Researcher: A methionine on one of its strands marks our site on the tRNA-binding domain of the phenylalanine--tRNA ligase beta subunit from Mycoplasma mycoides subsp. mycoides SC.

The target is: NSLNSELILGYVEQSKQIPDTHLKLNQVNIGTKSLQIVCGASNVDANQFVVIAPINATIANGLTLTSKKIQNYESQGMICALNEIGIDLSVINKEDQLKIYNVSDKNLDLKKYIGSDVK

The starting nanobody, numbered sequentially, is: QVQLQQSGGGLVQAGGSLRLSCAASGRTDSRYVMGWFRQAPGKEREFVGGISLVGGTTTYADSVRGRFTISRDDAKATVYLQMNSLKPEDTAVYYCATGRRPEFIDDENFYDIWGQGTQVTVSS

Modelled complex:
């Protein structure tokens, strides 16, 4: 039901804890460039395929993302959880609701699709 | 599933203090931030301060830094806003709210459960 969704497949190349916080600073490859994204999800880490909402993308709740400084770092988008790509919270296990969606498929070489539109 | 019940508020003289409370009931798992917002008549709602429920980090708007303090009582699932050195410009309806993304602590759009609001009036 997204009117303006431009969610894309990304690959987290680096994920480092921001000192004195539970947040991580992530470098995310989106094919044409790398984005710096601050994320507080419990399961974000390097070497994951993820769904990215870049600046000006609209996520499932209707919010359109803008660039933002978080903990003094520029954050250039959001690494999405399932509800932010449109899955109803009521069908998501409680333990998974703040986890980012980690894209996986053993039969696909997902590196070929970094930067692709995710619908 | 989560409900927020606010208490406190009222009329106070400039220079005085008030403490607002925000008690959560229901399922609070997957809630990692509590925020306080306020809306004065004729103005847009603005962030006052918030607390990450992971690690306890607090963040405050510049206009209240040093005067307002957020604390929590995990046993009661309650967050408090202690407002000291109150000024007439602090007059507003104050709202507490909870969200799932603590990195967006000052962004009202990432809060989906809101308390009912409480009036704070600071007389000069």
């Amino acid at each position: 039901n997204s009117l303006n969704s431009e969610l894309i497949l990304g690959y987290v190349e680096q994920s480092k804890q921001i000192p004195d916080t539970h947040l991580k600073l992530n470098q995310v490859n989106i094919g044409t460039k790398s984005l710096q994204i601050v994320c507080g999800a419990s399961n974000v880490d390097a070497n994951q395929f993820v769904v990215i909402a870049p600046i000006n993308a609209t996520i499932a709740n209707g919010l359109t993302l803008t660039s933002k400084k978080i903990q003094n770092y520029e954050s250039q988008g959001m690494i999405c959880a399932l509800n932010e790509i449109g899955i109803d919270l009521s069908v998501i296990n409680k333990e998974d609701q703040l986890k980012i969606y980690n894209v996986s498929d053993k039969n696909l070489d997902l590196k070929k699709y970094i930067g692709s539109d995710v619908k | 599933q989560v409900q927020l019940q606010q208490s406190g508020g009222g009329l106070v003289q400039a220079g005085g203090s008030l403490r607002l409370s925000c008690a959560a009931s229901g399922r609070t798992d997957s809630r990692y931030v509590m925020g306080w917002f306020r809306q004065a008549p004729g103005k847009e709602r603005e962030f006052v301060g918030g607390i990450s429920l992971v690690g306890g980090t607090t963040t405050y708007a510049d206009s209240v830094r040093g005067r307002f303090t957020i604390s929590r009582d995990d046993a009661k699932a309650t967050v408090y806003l202690q407002m000291n050195s109150l000024k007439p410009e602090d007059t507003a309806v104050y709202y507490c709210a909870t969200g799932r993304r603590p990195e967006f602590i000052d962004d009202e759009n990432f809060y989906d459960i809101w308390g009912q609001g409480t009036q704070v009036t600071v007389s000069s």

Modeller: That is target M78, which the binder's CDR3 loop lies against. All structures and binding changes here are computed, and none is confirmed by measurement. Each round mutates the parent, the best design so far.

Researcher: In CDR3, D106 forms a salt bridge with target K68, and N109 rests against target L63. Do D106W and N109T help or hurt?

Modeller: They are predicted to hurt badly, and no reliable binding pose emerges. Trading a charge pair for a bulky ring may be costly, but the two mutations can't be separated.

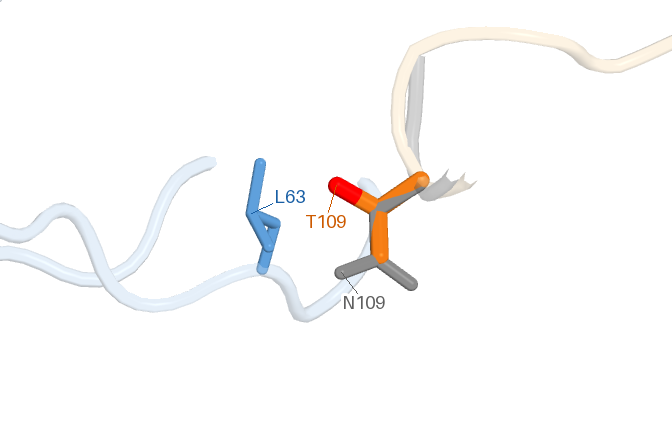
N109T by target L63, with the variant laid onto the earlier pose (old side chain gray, new orange, target residues blue). In every panel, a dashed line is a polar contact in that particular model; the text follows the consensus of the predictions, so the two can differ.

Researcher: S52 in CDR2 grazes target H22. Do S52N and D106E, at the K68 salt bridge, hold the target more firmly?

Modeller: No, less firmly in the prediction, and the pose is uncertain. Glutamate keeps the charge, so its extra length may fit poorly, or S52N may be responsible.

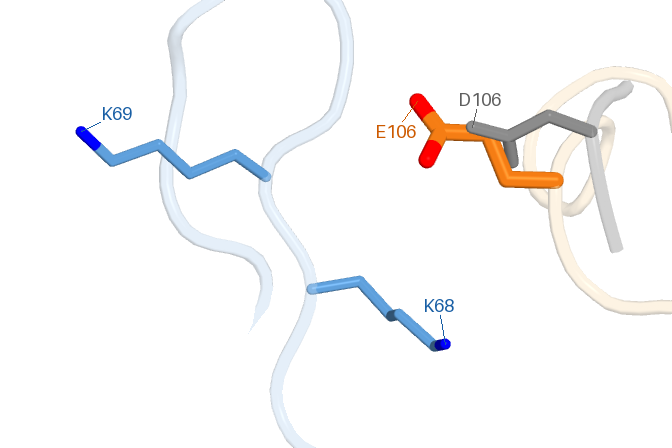
D106E with target K68 and K69.

Researcher: E103 in CDR3 sits against target L23, C39 and I70 and hydrogen-bonds to the G40 backbone. Is E103D an upgrade?

Modeller: No, a predicted downgrade, without a dependable pose. Aspartate is one carbon shorter and probably can't reach that backbone.

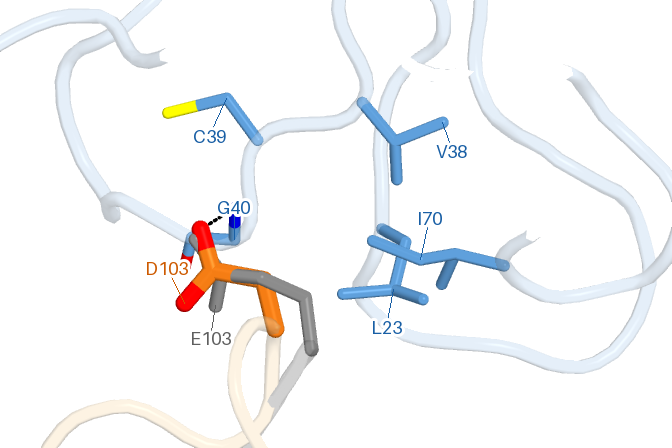
E103D among target L23, C39, G40 and I70.

Researcher: R101 in CDR3 lies along target M78, hydrogen-bonds to the I79 backbone and pairs with E84. Does R101H weaken binding?

Modeller: Yes, predicted binding is weaker and the placement unclear. Histidine is shorter and mostly neutral, so it is unlikely to do all three jobs.

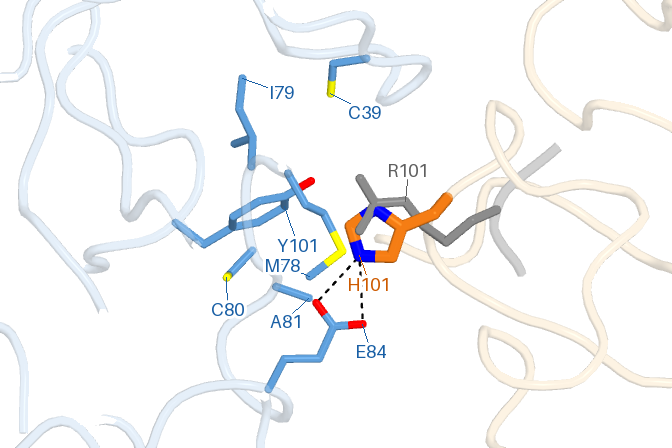
R101H near target M78, I79 and E84.

Researcher: V54 in CDR2 leans on target H22. Does V54S help or hurt?

Modeller: It is predicted to help and becomes the parent. Serine only brushes H22. Binder P102 trades target H22 for L23, while binder R31 and R100 gain packing on target L98 and Q97, respectively. Perhaps the smaller residue lets the loops resettle.

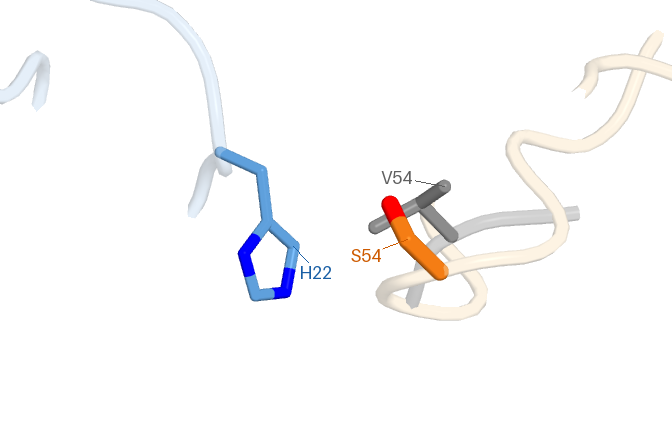
V54S beside target H22.

Researcher: With R101V replacing the arginine that spans target M78, I79 and E84, is the grip firmer?

Modeller: No, the predicted grip is far looser, with no credible pose. Valine can supply neither the side-chain hydrogen bond nor the charge, which likely explains it.

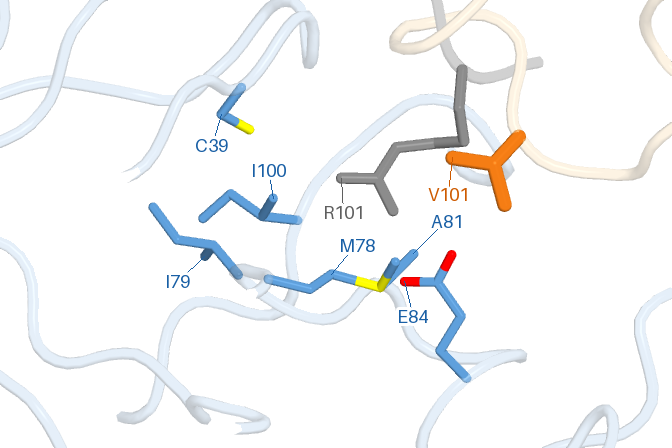
R101V near target M78, I79 and E84.

Researcher: F110 in CDR3 covers target I59, L63 and M78, while D106 pairs with target K68. Are D106T and F110R an upgrade?

Modeller: No, a computed downgrade. T106 makes no lasting contact, and binder D107 takes over K68. R110 keeps L63 and pairs with target E84, but gives up I59 and M78. Binder R100 and F104 also lose contacts. The new salt bridges apparently don't repay the lost packing.

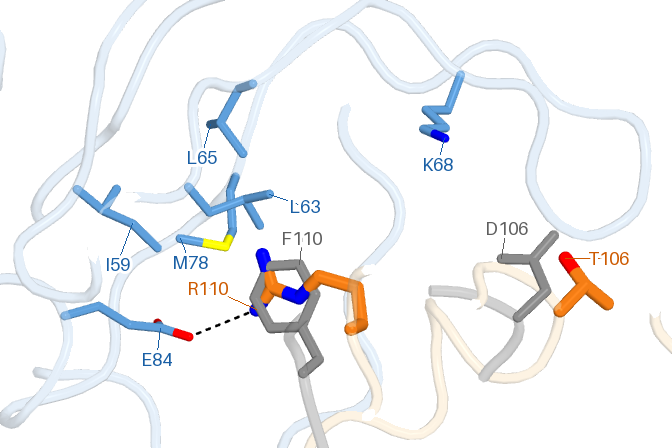
F110R and D106T with target I59, L63, K68, M78 and E84.

Researcher: Y32 in CDR1 touches target L98, and G55 in CDR2 hardly meets target H22. Do Y32A and G55D make a weaker binder?

Modeller: No, a stronger one by prediction, so both carry forward. A32 still touches L98. D55 nestles against target T21 and H22, hydrogen-bonding to the histidine's side chain and backbone, though binder R31 and P102 lose packing. Those bonds plausibly drive the gain, but neither mutation appears alone.

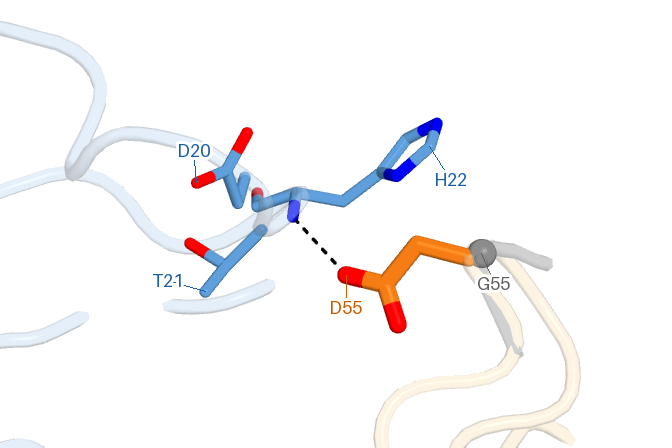
G55D with target D20, T21 and H22.

Researcher: Does E103M help or hurt, where the glutamate meets target L23, C39, I70 and the G40 backbone?

Modeller: It hurts greatly in the model, leaving no trustworthy pose. Methionine has length but no carboxylate, suggesting that this largely nonpolar pocket still needs a good hydrogen-bond acceptor.

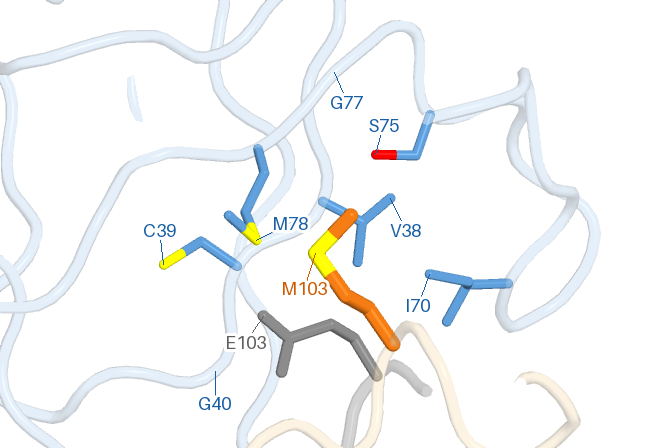
E103M among target C39, G40 and I70.

Researcher: R100 in CDR3 now lies across target L89 and L98, and R101 engages target M78, I79 and E84. Do R100Y and R101I bind more firmly?

Modeller: No, much less firmly as modelled, and the pose is unresolved. Losing R101's polar contacts could be enough, so this says little about tyrosine.

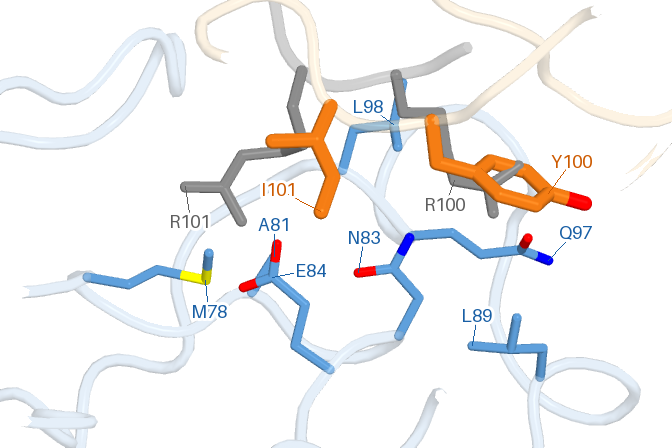
R101I and R100Y near target M78, E84, L89 and L98.

Researcher: Are R100L, against those two target leucines, and E103V, at the bond to target G40, an upgrade?

Modeller: No, a steep predicted downgrade, with no convincing pose. Valine lacks glutamate's reach and polar tip, though R100L may contribute too.

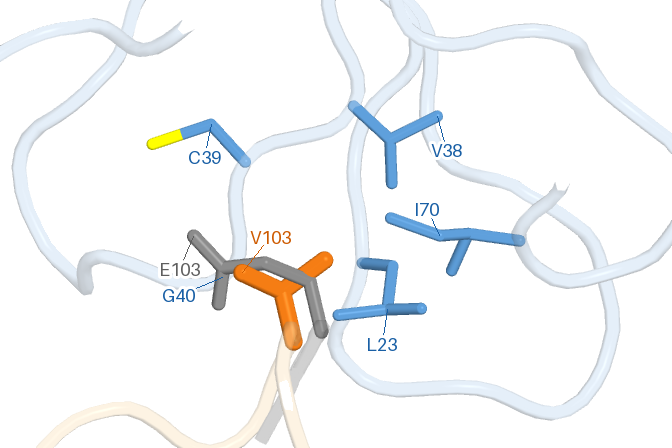
E103V among target L23, C39, G40 and I70.

Researcher: Do R100T and E103I, replacing the same two sets of contacts, weaken binding?

Modeller: Yes, it is expected to be far weaker, and the placement is again uncertain. Isoleucine can't hydrogen-bond to target G40 either, and threonine's share is unknown.

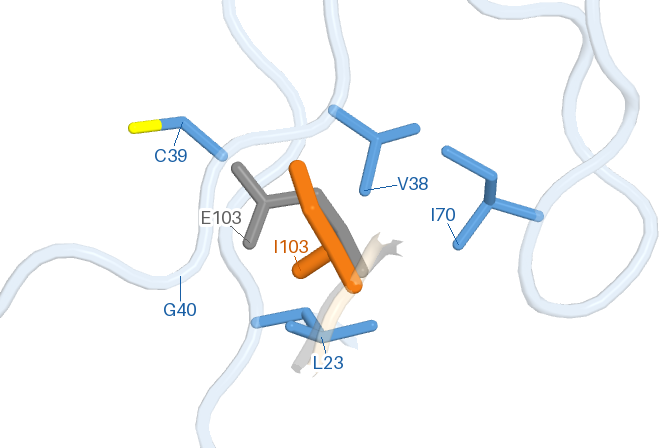
E103I among target L23, C39, G40 and I70.

Researcher: Do R100I and D106Q help or hurt, given the arginine on target L89 and L98 and the aspartate paired with target K68?

Modeller: They hurt a great deal in the prediction. I100 retains both leucines, but neutral Q106 finds no stable partner. Binder F104 comes off K68 and binder A32 off L98. The missing salt bridge is one possible cause.

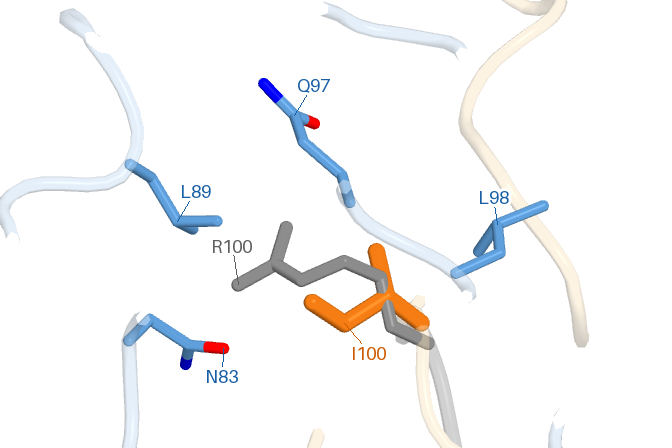
R100I with target L89, Q97 and L98.

Researcher: I'm curious whether R100I alone, at target L89 and L98, gives a firmer hold.

Modeller: No, the computed hold is far weaker, even with D106 intact. I100 keeps only L98, which binder A32 loses. New contacts from binder S30 to target K94 and from binder N109's backbone to target N61 don't compensate. Arginine's long stem may span the leucines better, or its charge may matter, but the contacts don't fully explain so large a drop.

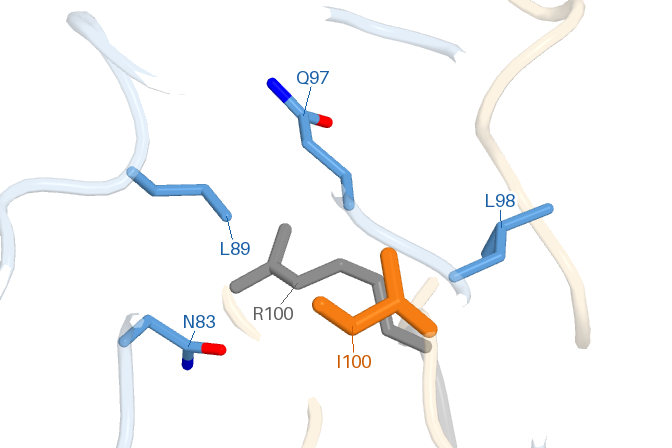
R100I alone with target L89, Q97 and L98.

Researcher: R31 in CDR1 skims target L98, while R100 rests on it and L89. Are R31K and R100P an upgrade?

Modeller: No, a large modelled downgrade. K31 still skims L98, P100 scarcely reaches target Q97 and L98, and binder D55 loses a hydrogen bond to target H22. Proline is the likelier cause, being short and restricting the backbone.

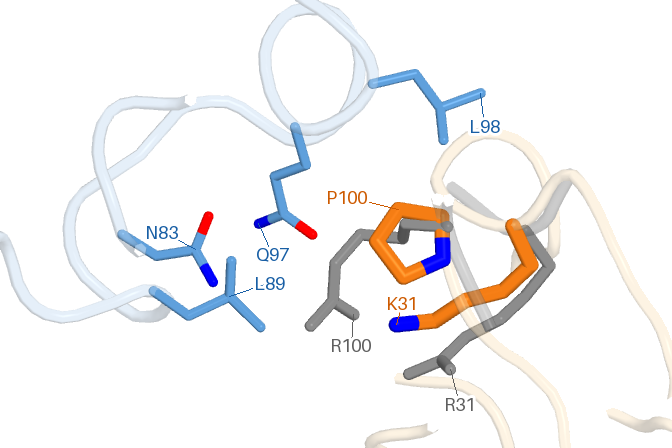
R100P and R31K near target L89, Q97 and L98.

Researcher: F104 in CDR3 sits on target K68 and M78, and N109 on target L63. Do F104Y and N109R make a weaker binder?

Modeller: No, a stronger one in the prediction, and this becomes the parent. Y104 keeps both contacts and adds target I70. R109 keeps L63 and hydrogen-bonds to the target's T64 backbone. Each extends an existing contact, so either or both could account for the gain.

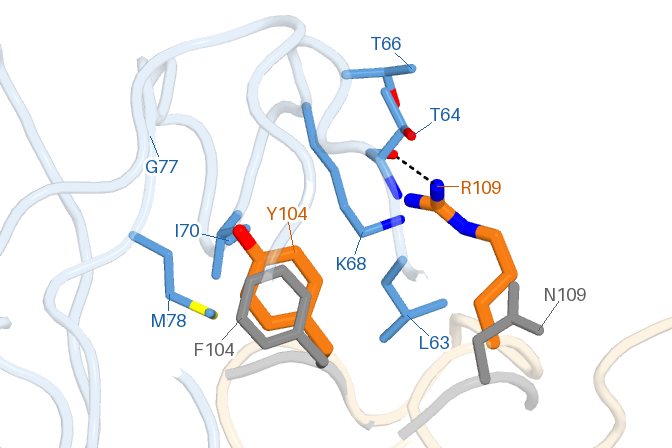
F104Y and N109R with target L63, T64, K68, I70 and M78.

Researcher: S52 now has no consistent target contact, and E103 still engages target L23, C39, G40 and I70. Do S52N and E103D help or hurt?

Modeller: They are predicted to hurt. N52 gains no partner, and D103 retains only C39, losing the G40 bond. That supports the idea that aspartate is too short.

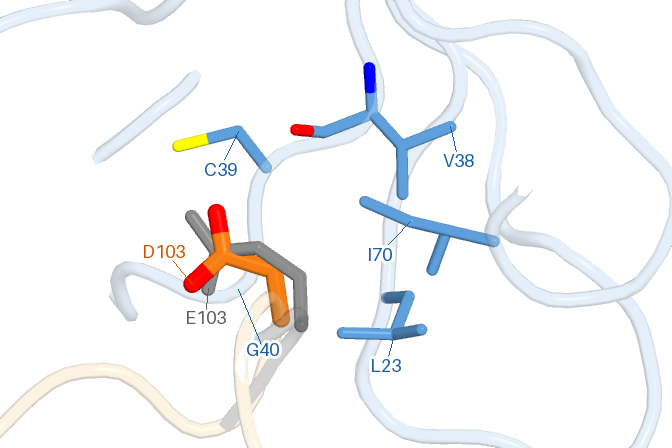
E103D with target L23, C39, G40 and I70.

Researcher: Which design comes out best?

Modeller: The one carrying Y32A, V54S, G55D, F104Y and N109R. Its predicted binding is far better than the starting nanobody's, with moderate confidence in the interface.

Its sequence is: QVQLQQSGGGLVQAGGSLRLSCAASGRTDSRAVMGWFRQAPGKEREFVGGISLSDGTTTYADSVRGRFTISRDDAKATVYLQMNSLKPEDTAVYYCATGRRPEYIDDERFYDIWGQGTQVTVSS

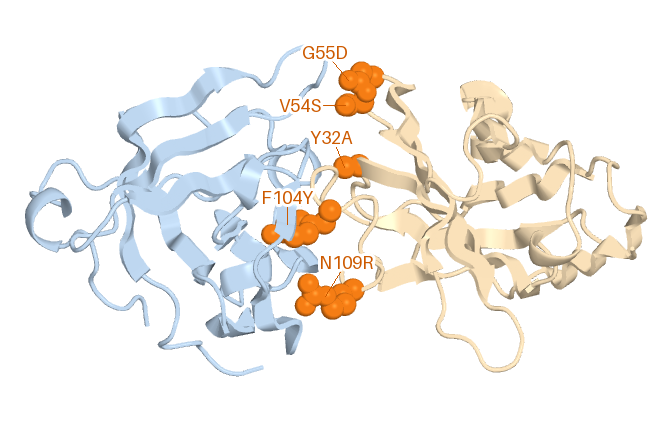
The final complex, with the target pale blue, the binder pale orange and the mutated side chains as orange spheres.

Researcher: So what does this target want from a binder?

Modeller: The predictions favor a CDR3 whose long side chains combine packing with polar contacts. Binder R101 lies on target M78 while reaching the I79 backbone and E84. Binder E103 passes target L23, C39 and I70 to bond with the G40 backbone, and binder R100 spans target L89 and L98. Around them, the favored design has aromatic rings at 104 and 110 over target M78, aspartate at 106 for target K68, and arginine at 109 for the target's T64 backbone. In CDR2, a small serine at 54 and a hydrogen-bonding aspartate at 55 suit the target's H22 loop.

The predictions argue against shortening 100, 101 or 103, or making them hydrophobic just because their neighbors are. Changes at 106 and 110 also look unfavorable, though they appear only alongside other mutations.